# Substitutions in a minibinder against a Microvirga cupin

The target was a cupin type-1 domain-containing protein from Microvirga, possibly one domain of it: MAQAKGYGDPHGYNAPLGTDTYVFRSNGIVPNSSLPLIVRRGAIPPSQDDPTKAFKATFAKNGWTNAWLDSIHDYHHYHPNTHEVLGIVSGSGQIRFGGEDGDLVSVTMGDVVVVPAGVAHALINASDDFAVVGAYPNGSDYDTVRDDPKALASSQQRIAQVPLPDSDPVDGANGPLTKLWT

The starting design was a 94-residue minibinder: MVRKLSDREAIRLISAGRRAYREFLRRRGLSPSDARFDPSELDFSGEDDLSDQEKEILREWMAKAYFRFKAEEEAGALSEEGLEKLRRYRRYVE

This is the structural model for those sequences.
Amino acid sequence: MAQAKGYGDPHGYNAPLGTDTYVFRSNGIVPNSSLPLIVRRGAIPPSQDDPTKAFKATFAKNGWTNAWLDSIHDYHHYHPNTHEVLGIVSGSGQIRFGGEDGDLVSVTMGDVVVVPAGVAHALINASDDFAVVGAYPNGSDYDTVRDDPKALASSQQRIAQVPLPDSDPVDGANGPLTKLWT
Amino acid sequence: MVRKLSDREAIRLISAGRRAYREFLRRRGLSPSDARFDPSELDFSGEDDLSDQEKEILREWMAKAYFRFKAEEEAGALSEEGLEKLRRYRRYVE
């Protein structure tokens, strides 16, 4: 199953309200991950005057740095060497996760998406003012790989080397990531 | 530095780039996965609120991102052309 709604798991963990999870298997083209994508609805209040400040500060406090402000590519791509957090700082959009046969996820300003290494994503629709902040555990640099079957095996090897972060980018050491990424 | 932008200015430029890219694809009948366009062919004529300098900054941003990504894509496919493009890109920006 590529998708699961955020409510208590069978082992007793209850995610914060507005938390959605999705698991995407490899489809022979993109590797995806056994780790769940974590979507946090309205996790960081928007600011019109300084749209990135709260996102960057929250992520950096929790060890997710090397931040950028931009859009998301409209072609399917993934990062095989690092996990990624995306904060929606402006506007709204629809991102397809998991490759061409994956799920279309609607996001809006205030939402945060934690993307496991290897999970493909592509921006399908966006409002004119759509923008995101991206950041990485320990400020990792990142490689970008497109949906190319020739890269699948080497990407899977790289993904297996990526360590689990110590901290959830929104809630820190006791947040959803540290409970759901096992 | 003359080229540092506020977040709001950057979001305006990101928005303008997305509009130009979407319009280029639409006019040419291209899918989002077709990355053969030359960023210098993007049309910003409808962006009346952007100065000529802002338009040039945006072309440079889109060109750098495009060439880096194409070079990495071809290098990941292990082609000699892709490896050479990546080496040229690295020399160009560093």

The target site combined nonpolar residues, including P51, L69 and A131, with many aspartates. The binder's first helix ran from target P51 past L69 and S71 toward D74, while its second helix met target Y75, T144 and R146. All structures and binding effects described here were predicted, and none was measured. Each design was compared with its parent, the best design up to that point.

## Design 1: A20V

A20V, in the first helix, ranked better and was carried forward. Neither alanine nor valine made steady contact with the target. Elsewhere, binder I11 reached target S90 and binder F69 left target Y75, but these changes offered no clear explanation.

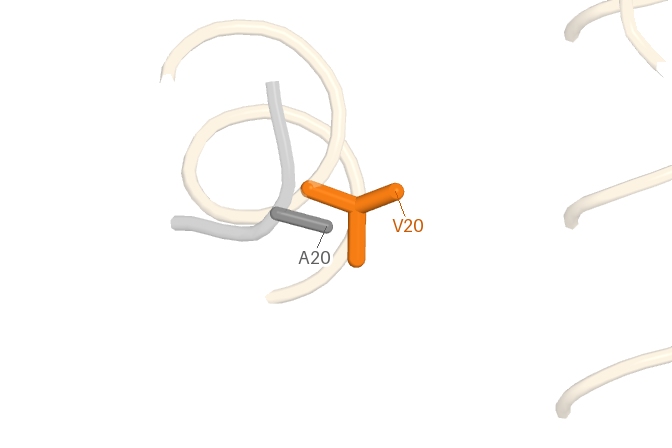
A20V, with no target residue near enough to draw; close-ups show old side chains in gray, new ones in orange and target residues in blue. These views use one predicted model apiece and draw its polar contacts as dashes; the discussion ignores those that don't recur across predictions.

## Design 2: S15A and A65K

Together, S15A and A65K were expected to help, and both entered the parent. In the first helix, alanine gave up the serine's hydrogen bond to the backbone of target D128. In the second, lysine formed a salt bridge with target D70, where alanine had made no steady contact. The binder also shifted, bringing its D38 to target Y75 and its E41 to target R146. Added positive charge plausibly suited this acidic surface, although this design alone could not separate the substitutions.

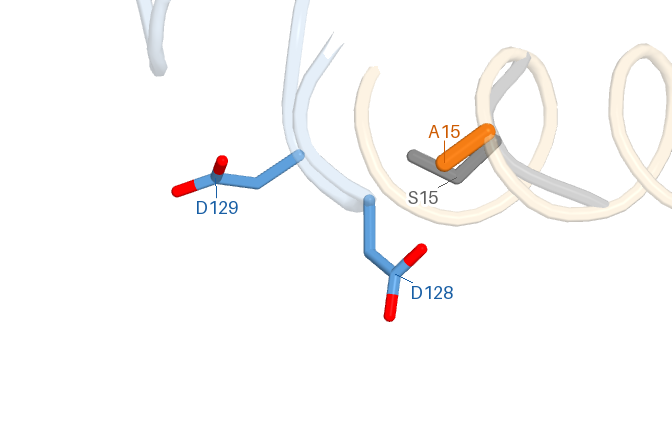
S15A beside target D128 and D129.

## Design 3: K65A

The reversion K65A ranked far worse and was dropped. The salt bridge to target D70 disappeared, the binder moved, and its I11 lost target L69. Because A15 remained, this comparison isolated the lysine and suggested that it had driven the preceding gain.

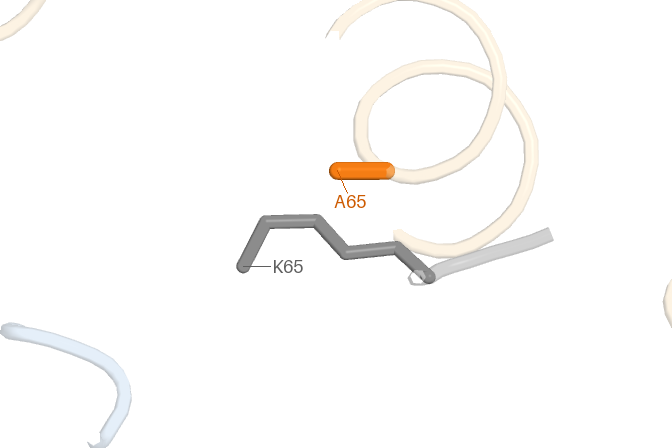
K65A, with the old binder laid onto the new pose and no target residue near enough to draw.

## Design 4: P32V and E81I

Combining P32V with E81I was expected to hurt considerably, so the parent stayed. Valine preserved the loop proline's contact with target D74. In the third helix, isoleucine removed a negative charge near target D143 but also a hydrogen bond to the backbone of target T144. The pose changed, breaking the links from binder D38 and E41 to target Y75 and R146. Either the lost hydrogen bond or a loop loosened without proline could have contributed.

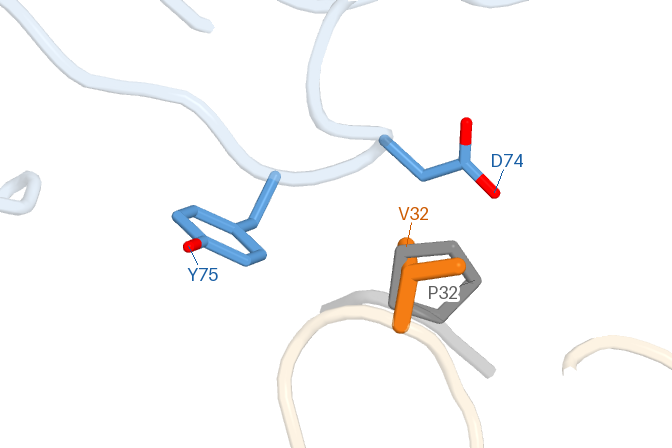
P32V beside target D74 and Y75.

## Design 5: K85L

With K85L in the third helix, the design ranked worse and was set aside. Lysine had only grazed target Y142 and T144, and leucine made no steady contact. The cost may have been indirect, since the binder shifted and its I11 and D38 lost target L69 and Y75, respectively.

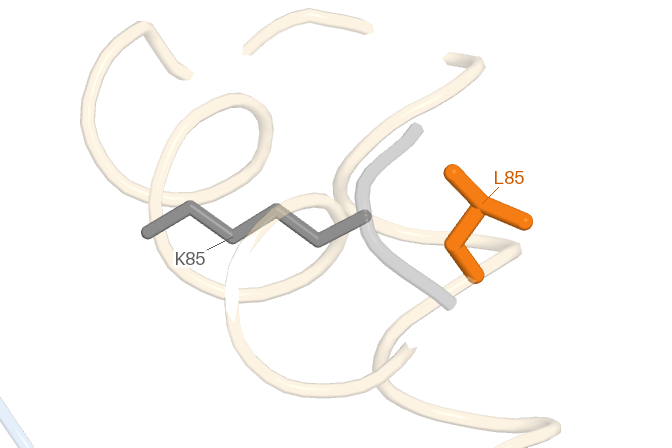
K85L, with the old binder overlaid on the new pose and no target residue within drawing range.

## Design 6: K64F

K64F, in the second helix, was expected to help and was retained. Lysine had formed a salt bridge with target D70 and a hydrogen bond to the backbone of target L69. Phenylalanine instead rested against that leucine. Meanwhile, binder R68 gained a bridge to D70, and binder R68 and E72 both gained hydrogen bonds to target Y142. The design thus appeared to add nonpolar contact while a neighbor took over the charge pairing.

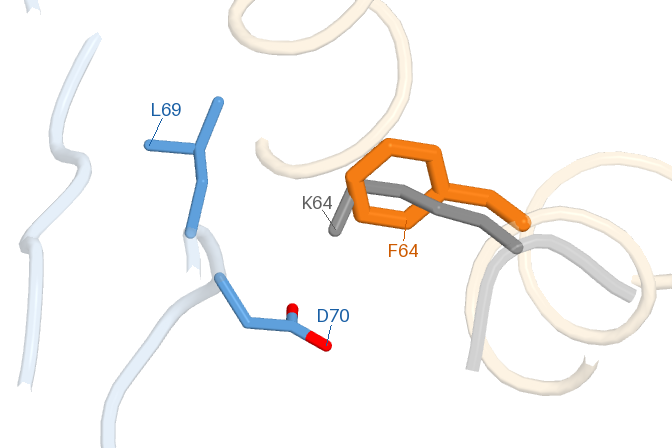
K64F beside target L69 and D70.

## Design 7: I14A

I14A ranked far worse than the parent and was not kept. This first-helix isoleucine had lain across target L69, D70 and S71, whereas alanine only brushed target D128. In the altered pose, binder F64 lost target L69 and binder R22 lost its bridge to target D74. The larger side chain probably helped seat the helix.

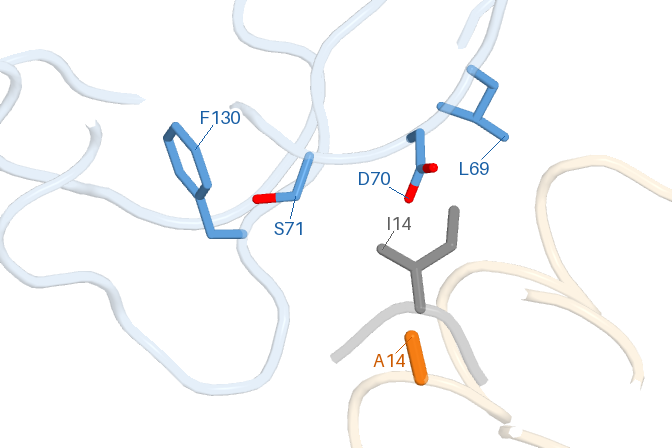
I14A with target L69, D70, S71 and F130.

## Design 8: R18Y and A35M

The pair R18Y and A35M was expected to hurt substantially and was discarded. In the first helix, arginine had paired with target D74 and leaned against target L123; tyrosine contacted target S71 instead. Binder loop position 35 had no steady contact before or after. The lost salt bridge was the likelier cause, though methionine's effect was not isolated.

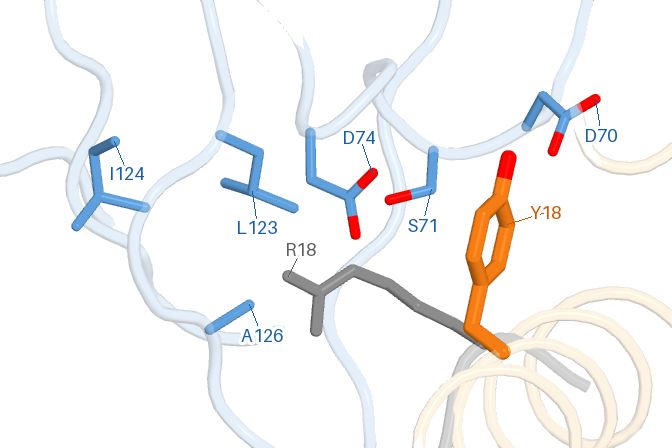
R18Y with target D70, S71, D74, L123, I124 and A126.

## Design 9: D7T and L78K

D7T with L78K ranked about the same, leaving the parent in place. In the first helix, threonine replaced a like-charge approach to target D50 with a hydrogen bond and kept contact with target P51 and T52. The new loop lysine used its backbone to hydrogen-bond to target D141. Losses elsewhere may have offset these gains, as binder I11 left target P51 and L69.

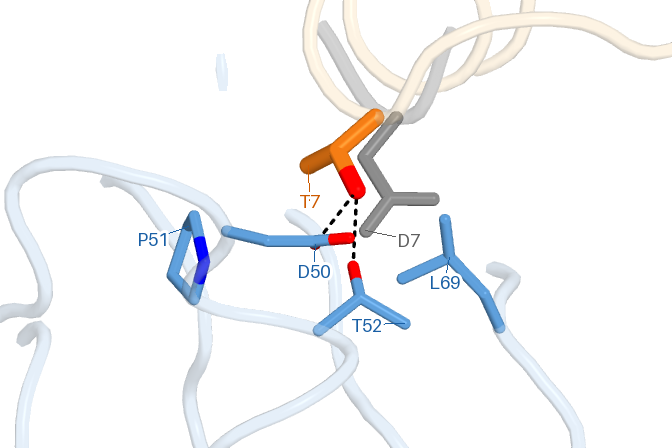
D7T with target D50, P51, T52 and L69.

## Design 10: W61S

In the second helix, W61S was expected to hurt greatly, and tryptophan stayed. Its hydrogen bond to target D70 vanished, and serine made no lasting contact. The binder repositioned, taking its I11 and F64 off target L69. Design 9 had lost the same hydrogen bond without a net penalty, so the ring's bulk may have mattered more than the bond.

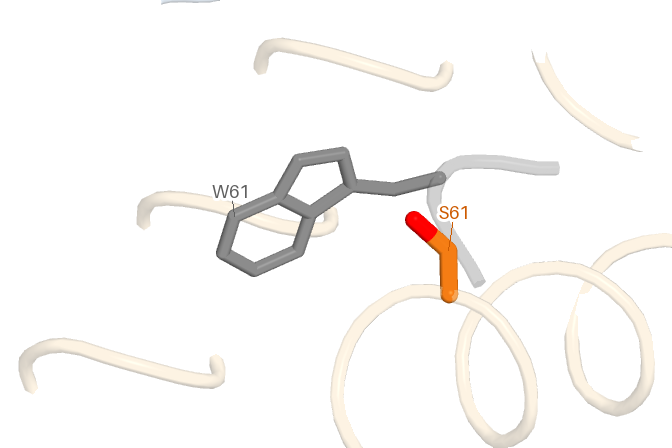
W61S, with the old binder laid onto the new pose and no target residue close enough to show.

## Design 11: S33A and R68V

The design carrying S33A and R68V ranked far worse and was dropped. Binder loop position 33 touched the target only lightly with either residue. The second-helix arginine, however, had lain against target W68, bridged to D70 and hydrogen-bonded to Y142. Valine merely skimmed target W68 and L69. Its lack of reach and charge probably explained much of the decline, although S33A could have contributed.

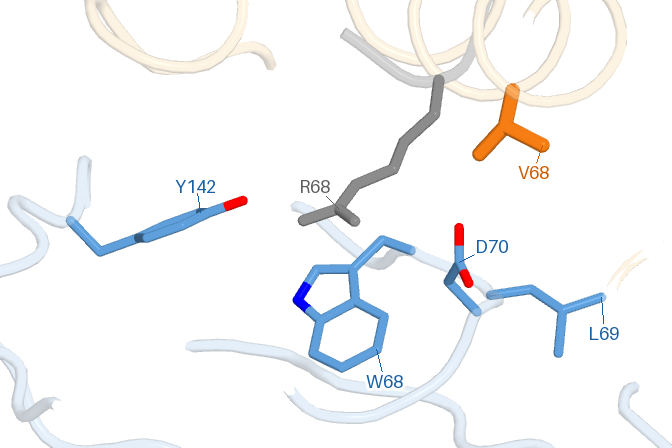
R68V with target W68, L69, D70 and Y142.

## Design 12: F37V and F69Y

F37V and F69Y together ranked better, and both were carried forward. Before and after, binder loop position 37 had only marginal contact with target R146, as did second-helix position 69 with target Y142. Binder R68 settled against target D70, while binder W61 and F64 lost their contacts with target D70 and L69. These changes did not explain the gain or single out either substitution.

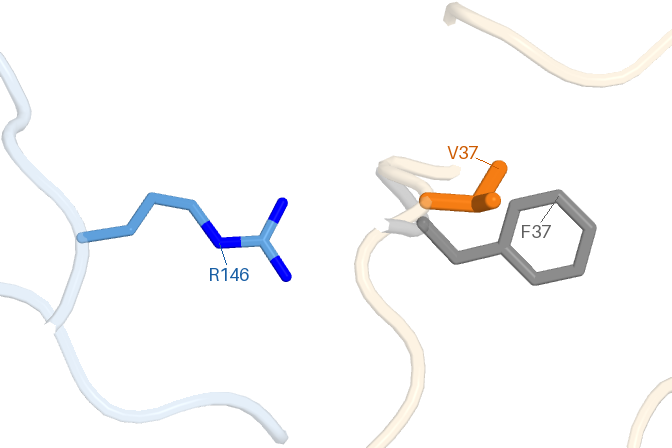
F37V beside target R146.

## Design 13: R18I and R68H

Replacing two arginines through R18I and R68H was expected to hurt markedly, so neither change was kept. Isoleucine lost target D74 and L123 and only grazed S71. Histidine still met target W68 but no longer engaged D70 or Y142, and binder E72 also lost Y142. Removing both salt bridges was a plausible cause, consistent with designs 8 and 11, though their separate costs remained unknown.

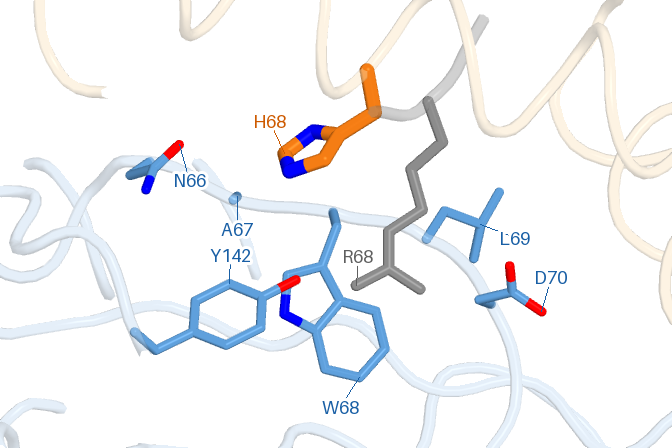
R68H with target N66, A67, W68, L69, D70 and Y142.

## Design 14: E72F

E72F, in the second helix, ranked far worse and was set aside. Glutamate had rested against target Y142 and hydrogen-bonded to it, whereas phenylalanine found no steady partner. The binder shifted, and its R18 exchanged target D74 and L123 for hydrogen bonds to target S71 and the backbone of S127 and D128. Even on this acidic target, a carboxylate seemed useful where it could accept a hydrogen bond.

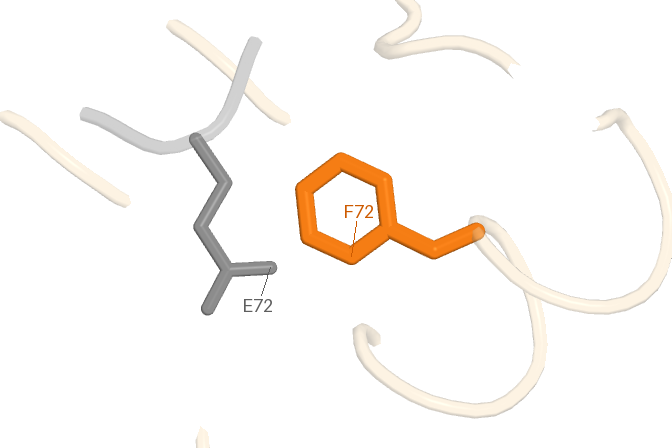
E72F, with the old binder overlaid on the new pose and no target residue near enough to draw.

## Design 15: I11S

I11S was expected to hurt severely, and the parent was retained. The first-helix isoleucine had nestled among target P51, L69, S90 and A131. Serine made only glancing contacts, and binder D7 and R8 lost interactions with target P51 and Q48, respectively. A small polar side chain probably left this largely nonpolar patch poorly covered.

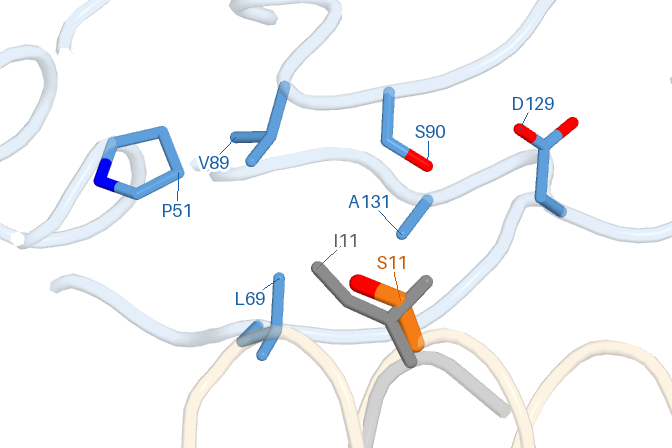
I11S with target P51, L69, V89, S90, D129 and A131.

## The resulting binder

Design 12 was the best overall and ranked far better than the start, with a confidently predicted interface. It carried S15A, A20V, F37V, K64F, A65K and F69Y.

Its sequence was: MVRKLSDREAIRLIAAGRRVYREFLRRRGLSPSDARVDPSELDFSGEDDLSDQEKEILREWMAFKYFRYKAEEEAGALSEEGLEKLRRYRRYVE

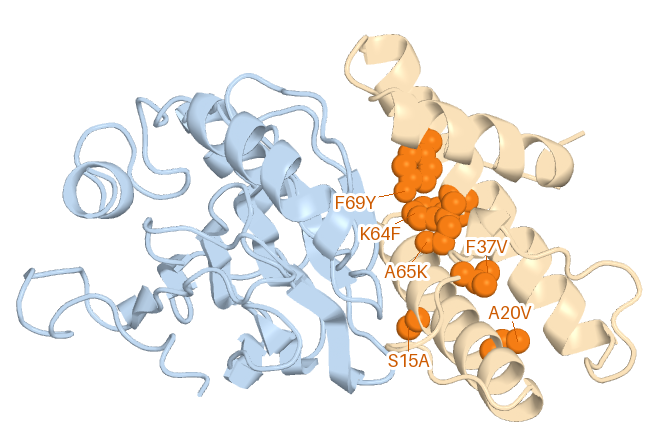
The final complex, with the target in pale blue, the binder in pale orange and side chains that differ from the start as orange spheres.

## What the predictions favored

The predictions favored substantial nonpolar side chains on the binder's first helix, with I11 covering target P51, L69 and A131, and I14 lying along target L69 through S71. On the second helix they preferred tryptophan to serine at 61 and phenylalanine to lysine at 64, although neither ring kept a steady target contact in the final model.

Around this core, they favored long, positively charged side chains facing aspartates: binder K65 and R68 at target D70, and binder R18 at target D74. The evidence was cleanest for K65, because the arginines were only changed alongside other residues. At binder position 72, they preferred a glutamate able to hydrogen-bond to target Y142.

The changes to avoid, by these predictions, were shrinking binder I11, I14 or W61, removing the positive charges facing target D70 and D74, and putting nonpolar residues in place of binder E72 or even the peripheral K85.